The binder covers a strand-rich face of its target, a DUF6292 family protein from Streptomycetaceae, where aromatic and aliphatic side chains lie among charged ones. A binder helix rests across this face, while the binder's third strand pairs with a target strand.

Target sequence: MERLPHEPYINAVISAITAAGHSVGPDTFTQYATHDGEVTLLEAFLDLGGDPHGATSGPGRAGLVWCQTTGWLRGAYYGRGQLGSLDDVFAGHCVLPTPASVAASVREPGGRPRTAAEDTAPAQGPLPTEITAALDQGDMTEDLAARLAAYWPQPH

Starting binder, 63 residues: MSRLEKANFALQRFAGRLVRRYGPEAVEVEEFPENADDPNRPVARVTVLTPSGERRPHDLYVR

The two are predicted to dock like this:
């Protein structure tokens, strides 16, 4: 199937953001890179549309980037792939913030109280094949893989 | 963004990381804009010449 290791997690984050009353715009996408058929990069960009309560003027539009090596970053988004400076969204030692934590972080662009994040509990048992295929590079740890697996459907 | 614009955005981010790490002289980019509408085909290949002299191609995909 065409599902990447991080897509179930990213979809859960998008769902949490929209459930909190914020929009996710059409510039949203995921990307990955391979070397010798093995995944070496997992990344996503979330286009945060304007404030759902009205104004989208000026730098009110934000973008979120998730990368397996950096975690969540945020910057002002000017459309058409133009991002301002990216800053860490969360403080501390969280490996894979829960979708609710990411959704709670969505607010005014540029404000800087880093929120503490709740970390995703790692899945128990065998990892989905798509995730085990992505472990060959040093950029994904087994800890991250187990936490990403928590968002995959349970086998029957 | 169109899928081609997403591919260009993704390429700028990925190639920029590799240029920062290895320097611009060690990074070669080949673009495949014809693949922009196919999430199962690469939109670019970024090849790095490692310090040991190995050429390491990376294929970039946009979903």
């Amino acid at each position: 199937m065409e599902r990447l290791p991080h897509e179930p997690y990213i979809n859960a984050v998008i769902s949490a953001i929209t459930a909190a009353g914020h929009s996710v715009g059409p510039d949203t996408f995921t990307q990955y890179a391979t070397h010798d058929g093995e995944v070496t990069l997992l990344e996503a960009f979330l286009d945060l549309g304007g404030d759902p309560h009205g104004a989208t003027s000026g730098p009110g539009r934000a973008g979120l980037v998730w990368c397996q090596t950096t975690g969540w970053l945020r910057g002002a988004y000017y459309g058409r792939g133009q991002l301002g400076s990216l800053d860490d969204v969360f403080a501390g030692h969280c490996v894979l913030p829960t979708p609710a934590s990411v959704a709670a972080s969505v607010r005014e662009p540029g404000g800087r109280p880093r929120t503490a994040a709740e970390d995703t509990a790692p899945a128990q048992g065998p990892l989905p094949t798509e995730i085990t295929a992505a472990l060959d590079q040093g950029d994904m740890t087994e800890d991250l893989a187990a936490r990403l697996a928590a968002y995959w459907p349970q086998p029957h | 963004m169109s899928r081609l614009e997403k591919a260009n955005f993704a390429l700028q981010r990925f190639a920029g990381r590799l240029v920062r790490r290895y320097g611009p002289e060690a990074v070669e980019v080949e673009e495949f804009p014809e693949n922009a509408d196919d999430p199962n085909r690469p939109v670019a290949r970024v090849t790095v010449l490692t310090p040991s002299g190995e050429r390491r191609p990376h294929d970039l995909y946009v979903r």

All structures here come from modelling, and every effect on binding is computed from them rather than measured. Each candidate carries swaps in the binder and is compared with the parent, the best design so far.

## Candidate 1

Problem: What does Lys6→Gln/Phe9→Met/Phe14→Val/His58→Tyr do to the starting design?

Solution: It is expected to enhance affinity greatly, and becomes the parent. On the strand, His58 lay only against target His35, whereas the larger Tyr58 also covers Ala33, Thr40 and Leu41. It may take over from helix residue 14, which as valine largely withdraws from target Ala33 and Leu41. Met9 keeps the phenylalanine's pocket of target Phe29, Phe45, Gly81 and Leu83, and Gln6, like the lysine, hydrogen-bonds to a target loop's backbone. Binder Arg21 gains a salt bridge to target Asp139. No single swap can claim the credit.

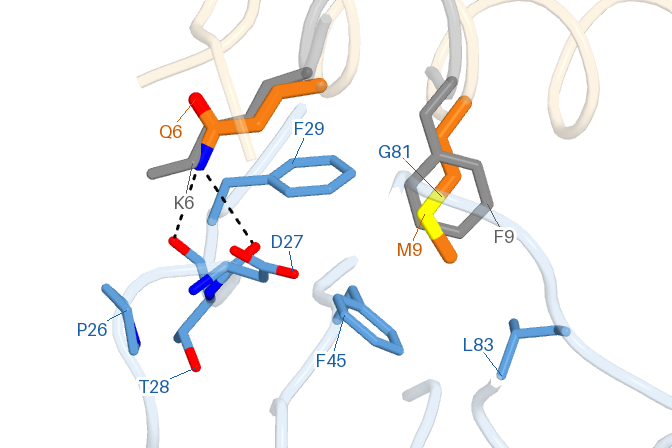
Phe9→Met and Lys6→Gln near target Asp27, Phe29, Phe45 and Leu83, with old side chains gray, new ones orange and target residues blue. In every panel, a dashed line is a polar contact in that particular model; the text follows the consensus of the predictions, so the two can differ.

## Candidate 2

Problem: How does the helix respond to Ala10→Thr/Arg21→Leu?

Solution: The pair is predicted to destabilize the complex severely. Ala10 sat against target Phe29 and Gln31; the bulkier threonine hydrogen-bonds to Gln31 and Glu43, but the binder shifts. Leu21 cannot keep the salt bridge to target Asp139, and binder Arg17 loses its own to target Glu43.

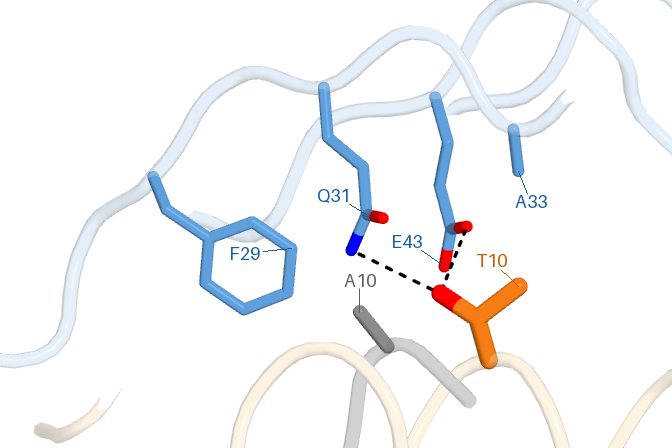
Ala10→Thr beside target Phe29, Gln31 and Glu43.

## Candidate 3

Problem: What follows from Leu18→Val/Leu60→Gln, in helix and strand respectively?

Solution: A large reduction in affinity is expected, and no reliable bound arrangement emerges. Leu18 only grazed target Leu41, and Leu60 the target strand from Gln31 to Ala33. Such light contacts explain little; perhaps these leucines support the binder's own core.

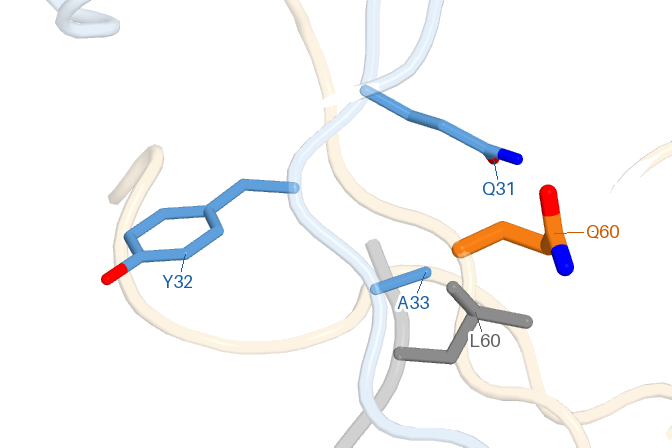
Leu60→Gln near target Gln31, Tyr32 and Ala33.

## Candidate 4

Problem: Where does Gln6→Ala/Met9→Ser/Pro57→Val/Tyr61→His lead?

Solution: It is predicted to destabilize the complex greatly, leaving the binder's placement uncertain. Alanine lacks the amide of Gln6, and serine is probably too small and polar for the Met9 pocket. The strand also changes where Pro57 bonded to target His35 and Tyr61 rested on target Tyr32 and Thr34.

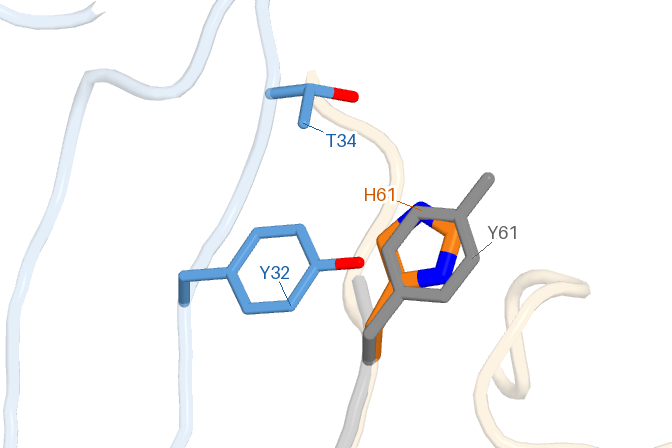
Tyr61→His beside target Tyr32 and Thr34.

## Candidate 5

Problem: What comes of Glu5→Asp/Ser52→Asp, in the helix and a loop?

Solution: These swaps are expected to enhance affinity, and both pass into the new parent. Asp5 still lies against target Arg80 but lacks the glutamate's salt bridge, and position 52 makes no lasting target contact before or after. Binder Met9 now also reaches target Tyr77, while binder Met1 leaves target Phe29 and Arg80. The helix may sit better, though the contacts do not clearly explain the gain.

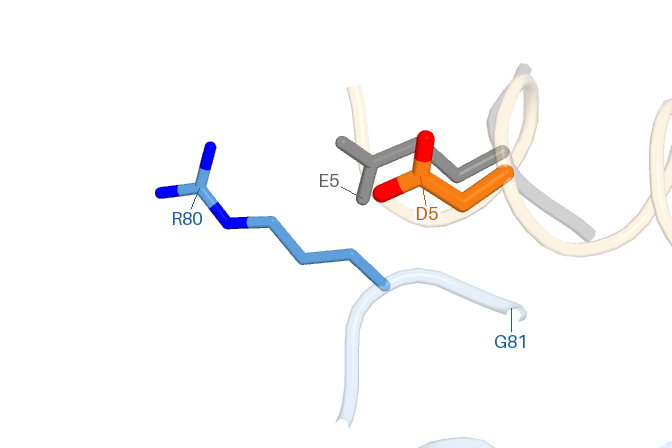
Glu5→Asp near target Arg80 and Gly81.

## Candidate 6

Problem: How does Gln6→Lys/Pro57→Gly compare with the parent?

Solution: Affinity is expected to be reduced. Lys6 touches target Asp27 and Phe29 but lacks the glutamine's hydrogen bond to the Asp27 backbone. Gly57 loses the backbone bond to target His35, possibly because glycine loosens a strand that proline held rigid.

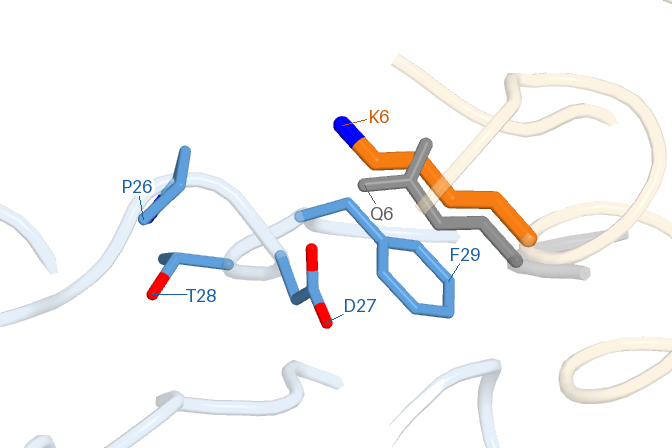
Gln6→Lys beside target Asp27, Thr28 and Phe29.

## Candidate 7

Problem: What happens along the helix with Asp5→Glu/Gln6→Lys/Val14→Leu/Arg17→Met?

Solution: The prediction is a strongly destabilized complex. Glu5 stays against target Arg80 and Leu14 gains firmer contact with target Leu41, but Lys6 again lacks the hydrogen bond to target Asp27. Met17 keeps the arginine's contact with target Leu41 while giving up Cys67 and the salt bridges to Glu43 and Asp139, a plausible major cost.

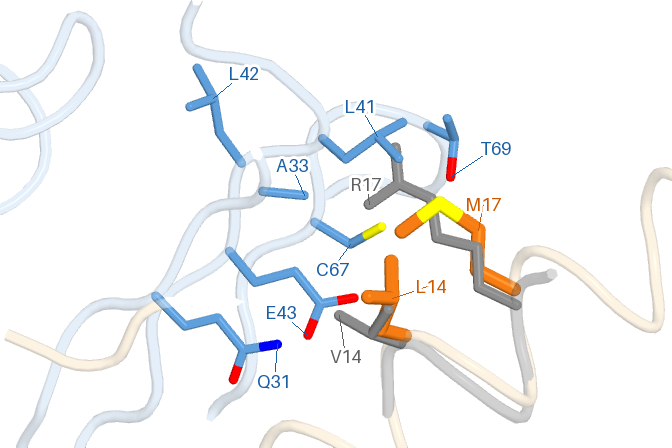
Arg17→Met and Val14→Leu near target Leu41, Glu43 and Cys67.

## Candidate 8

Problem: What is the effect of Arg13→Glu/Arg17→Phe/Arg21→His/Tyr61→Met?

Solution: Affinity is expected to fall steeply, and modelling cannot place the binder reliably. These helix arginines paired with target Glu43 and Asp139. Their replacements offer little positive charge, and Glu13 would probably repel Glu43. Met61 also removes the ring that lay on target Tyr32.

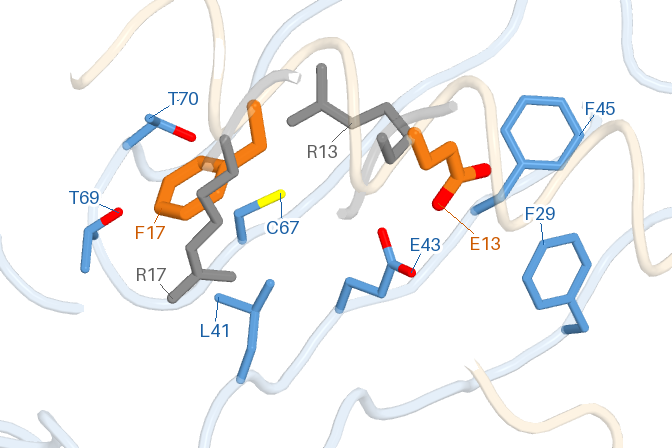
Arg13→Glu and Arg17→Phe near target Leu41, Glu43 and Cys67.

## Candidate 9

Problem: How does Met9→Leu/Arg13→Glu/Glu54→Gln/Pro57→Glu fare?

Solution: It is predicted to destabilize the complex heavily, with no dependable docking. Charge reversal opposite target Glu43 is again a suspect. Branched Leu9 may also fit the pocket differently from methionine, and Glu57 replaces the proline at target His35. Glu54 had no persistent target partner.

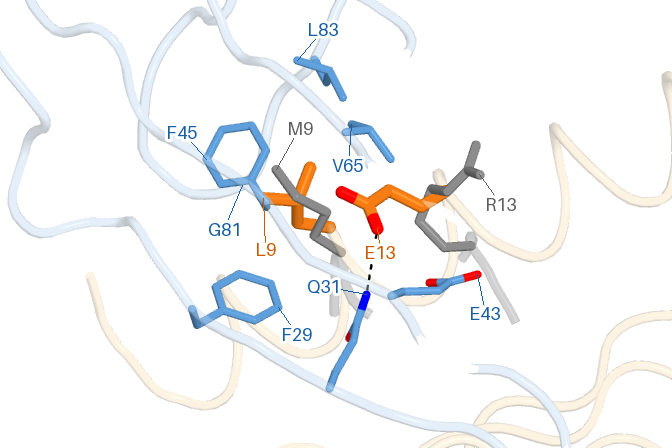
Met9→Leu and Arg13→Glu near target Phe29, Glu43, Phe45 and Leu83.

## Candidate 10

Problem: What results from Arg13→Ile/Arg56→Leu/Val62→Tyr/Arg63→Tyr?

Solution: Greatly reduced affinity is expected, and the bound position is unresolved. Uncharged residues cannot reproduce the salt bridges from Arg13 to target Glu43 or from Arg63 to target Glu7. Arg56 lay against target His35, and tyrosine may crowd the spot where Val62 met target Phe29.

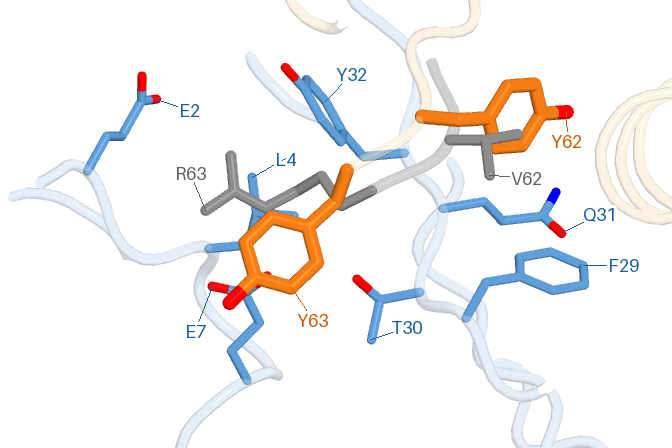
Arg63→Tyr and Val62→Tyr, laid onto the parent's pose, near target Glu7, Phe29 and Tyr32.

## Candidate 11

Problem: What does Arg13→Gln/Tyr61→Phe do to the complex?

Solution: It is predicted to destabilize it substantially. Phe61 retains the tyrosine's backbone pairing with target Tyr32 and its contacts with Tyr32 and Thr34. Gln13, however, abandons target Glu43 for Val65, and binder Gln6 and Ala10 lose hydrogen bonds. The missing charge is the likelier cause, although it is not tested alone.

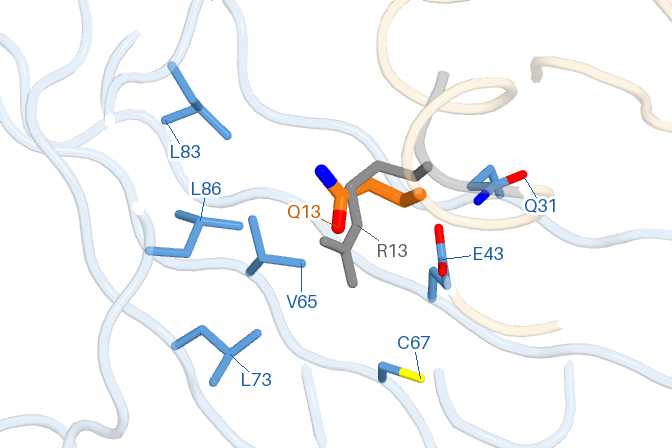
Arg13→Gln near target Gln31, Glu43 and Val65.

## Candidate 12

Problem: How does the strand respond to Asp59→Asn/Arg63→Pro?

Solution: A sharp reduction in affinity is expected. Asn59 keeps the backbone pairing with target Thr34. Proline has no backbone NH to donate and no positive side chain, and Pro63 loses the pairing with target Thr30, the salt bridge to Glu7 and the contact with Leu4, keeping only Tyr32. This probably frays the strand's end.

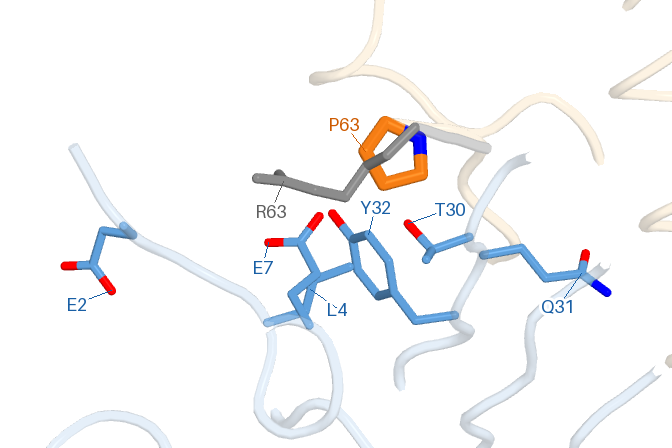
Arg63→Pro near target Leu4, Glu7, Thr30 and Tyr32.

## Candidate 13

Problem: What follows from Gln6→His/Arg56→Gln/Asp59→Leu/Leu60→Phe?

Solution: The set is predicted to destabilize the complex greatly, and yields no trustworthy placement. Histidine may not reproduce the bond from Gln6 to target Asp27. The other swaps alter the strand beside target Gln31 to His35, but without a clear structure the cause stays open.

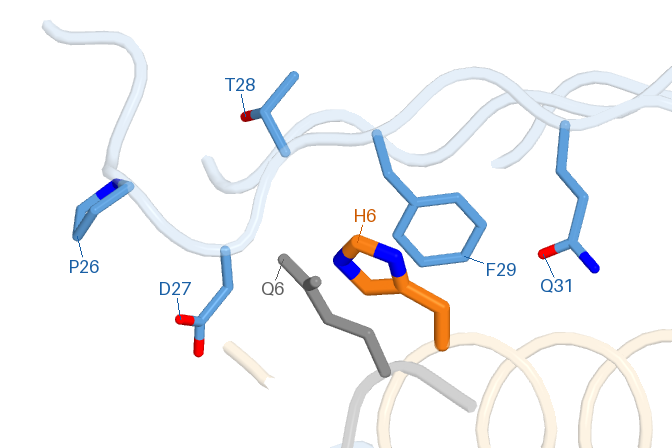
Gln6→His beside target Asp27, Thr28 and Phe29.

## Candidate 14

Problem: Where does Arg13→Thr/Arg56→Gln/Asp59→His/Leu60→Val leave the design?

Solution: Its affinity is expected to be much reduced, with the binder's location in doubt. Threonine is too short and neutral to replace the salt bridge to target Glu43. The accompanying strand swaps, including the loss of the arginine against target His35, may add to the cost.

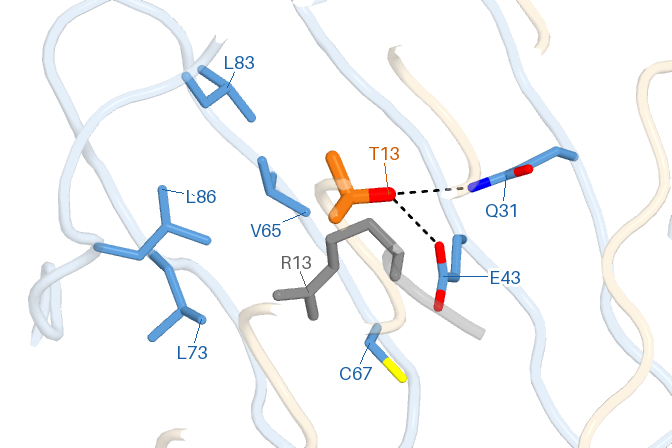
Arg13→Thr near target Gln31, Glu43 and Val65.

## Candidate 15

Problem: What is the effect of Asp5→Asn/Gln6→Trp/Arg56→Gln/Leu60→Ile?

Solution: Strong destabilization is predicted, and no convincing complex forms in the model. Asn5 removes a negative charge beside target Arg80, and tryptophan may be too bulky between target Asp27 and Phe29. Positions 56 and 60 again change together, so their effects cannot be separated.

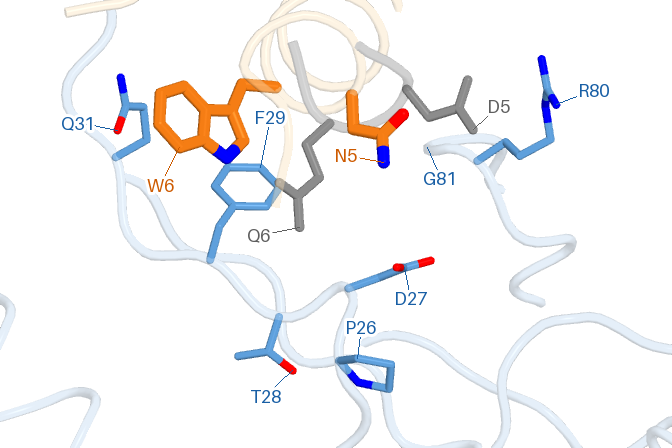
Gln6→Trp and Asp5→Asn near target Asp27, Phe29 and Arg80.

## Candidate 16

Problem: What comes of Met9→Phe/Tyr61→Phe?

Solution: The pair is expected to reduce affinity considerably. Phe61 again preserves the tyrosine's contacts. Phe9 occupies the methionine's pocket but misses target Tyr77, while binder Gln6 loses its bond to target Asp27 and binder Ala10 leaves target Phe29. A rigid ring may seat the helix less well than flexible methionine, though the missing hydroxyl at 61 could also matter.

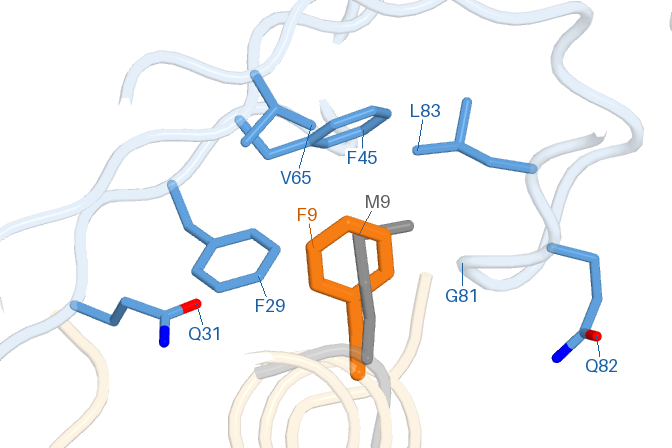
Met9→Phe among target Phe29, Phe45, Gly81 and Leu83.

## Candidate 17

Problem: How does Gln6→Tyr/Ala10→Met/Tyr61→Leu/Arg63→Lys compare with the parent?

Solution: It is predicted to destabilize the complex markedly, leaving no well-defined binding mode. Tyr6 and Met10 add bulk where the helix lay close to target Phe29. Leu61 removes the ring against target Tyr32, and Lys63 keeps the charge facing target Glu7 but lacks arginine's flat, hydrogen-bonding tip.

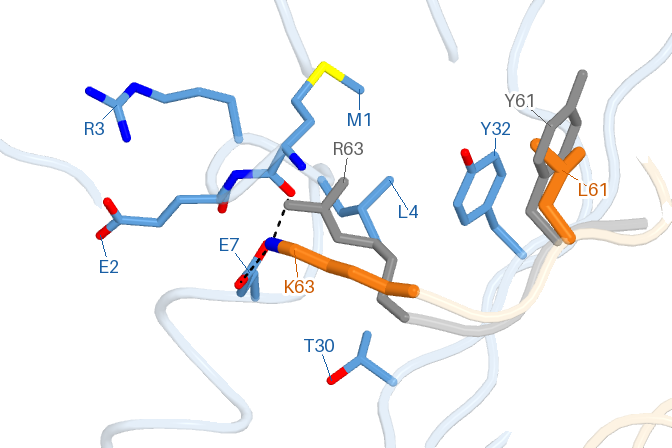
Arg63→Lys and Tyr61→Leu near target Leu4, Glu7 and Tyr32.

## Candidate 18

Problem: What happens with Arg17→Met/Asp59→Ser?

Solution: A large loss of affinity is expected. Ser59 maintains the backbone pairing with target Thr34. Met17 touches only target Cys67, losing Leu41 and the salt bridges to Glu43 and Asp139. Together with candidate 7, this suggests that a long nonpolar chain cannot stand in for arginine here.

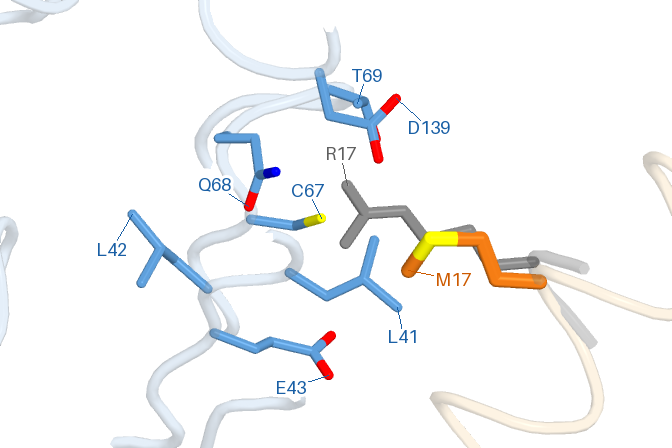
Arg17→Met near target Leu41, Glu43, Cys67 and Asp139.

## Candidate 19

Problem: What results from Ala10→Asp/Arg56→Gln/Leu60→Trp/Val62→Asn?

Solution: The complex is predicted to be greatly destabilized, and its geometry is uncertain. Asp10 would press a charge against target Phe29 and Gln31, near acidic Glu43. Asn62 makes another Phe29 contact polar, Trp60 may crowd the paired strands, and Gln56 replaces the arginine at target His35.

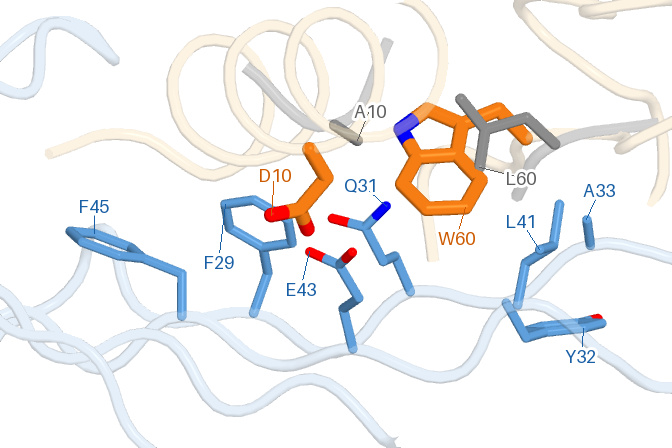
Ala10→Asp and Leu60→Trp, laid onto the parent's pose, near target Phe29, Gln31, Tyr32 and Glu43.

## What the target wants

The best design is candidate 5, carrying Lys6→Gln/Phe9→Met/Phe14→Val/His58→Tyr and Glu5→Asp/Ser52→Asp. Its interface is modelled with confidence, and it is expected to enhance affinity greatly over the start.

Final binder: MSRLDQANMALQRVAGRLVRRYGPEAVEVEEFPENADDPNRPVARVTVLTPDGERRPYDLYVR

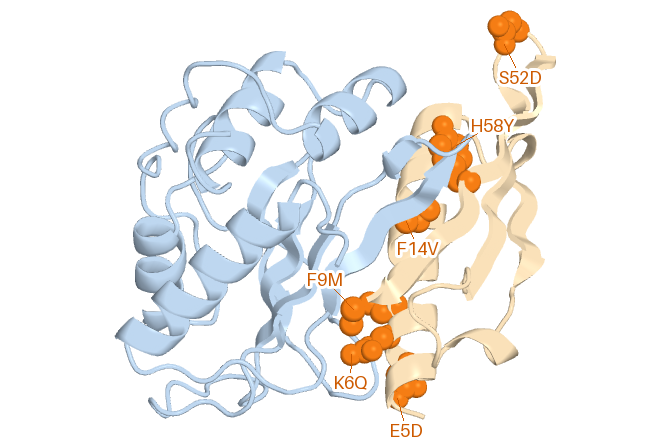
The final complex, with the target pale blue, the binder pale orange and side chains that differ from the start as orange spheres.

Because swaps always come in groups, individual preferences are inferences. On the binder's helix, the predictions favor arginines at 13, 17 and 21, facing target Glu43 and Asp139. They favor flexible, nonpolar Met9 in the pocket formed by target Phe29, Phe45, Tyr77, Gly81 and Leu83, with small Ala10 beside it, Gln6 bonding to the backbone of target Asp27, and Asp5 near target Arg80.

On the binder's strand, they favor backbone pairing through positions 59, 61 and 63 with target Thr34, Tyr32 and Thr30. Pro57 and Tyr58 sit at target His35, Tyr61 covers target Tyr32, Val62 meets target Phe29, and Arg63 pairs with target Glu7.

The predictions argue against neutralizing or reversing the interface arginines, adding bulk at 6 or 10, ending the strand in proline, or assuming that Leu18 and Leu60 are free to change because they scarcely meet the target.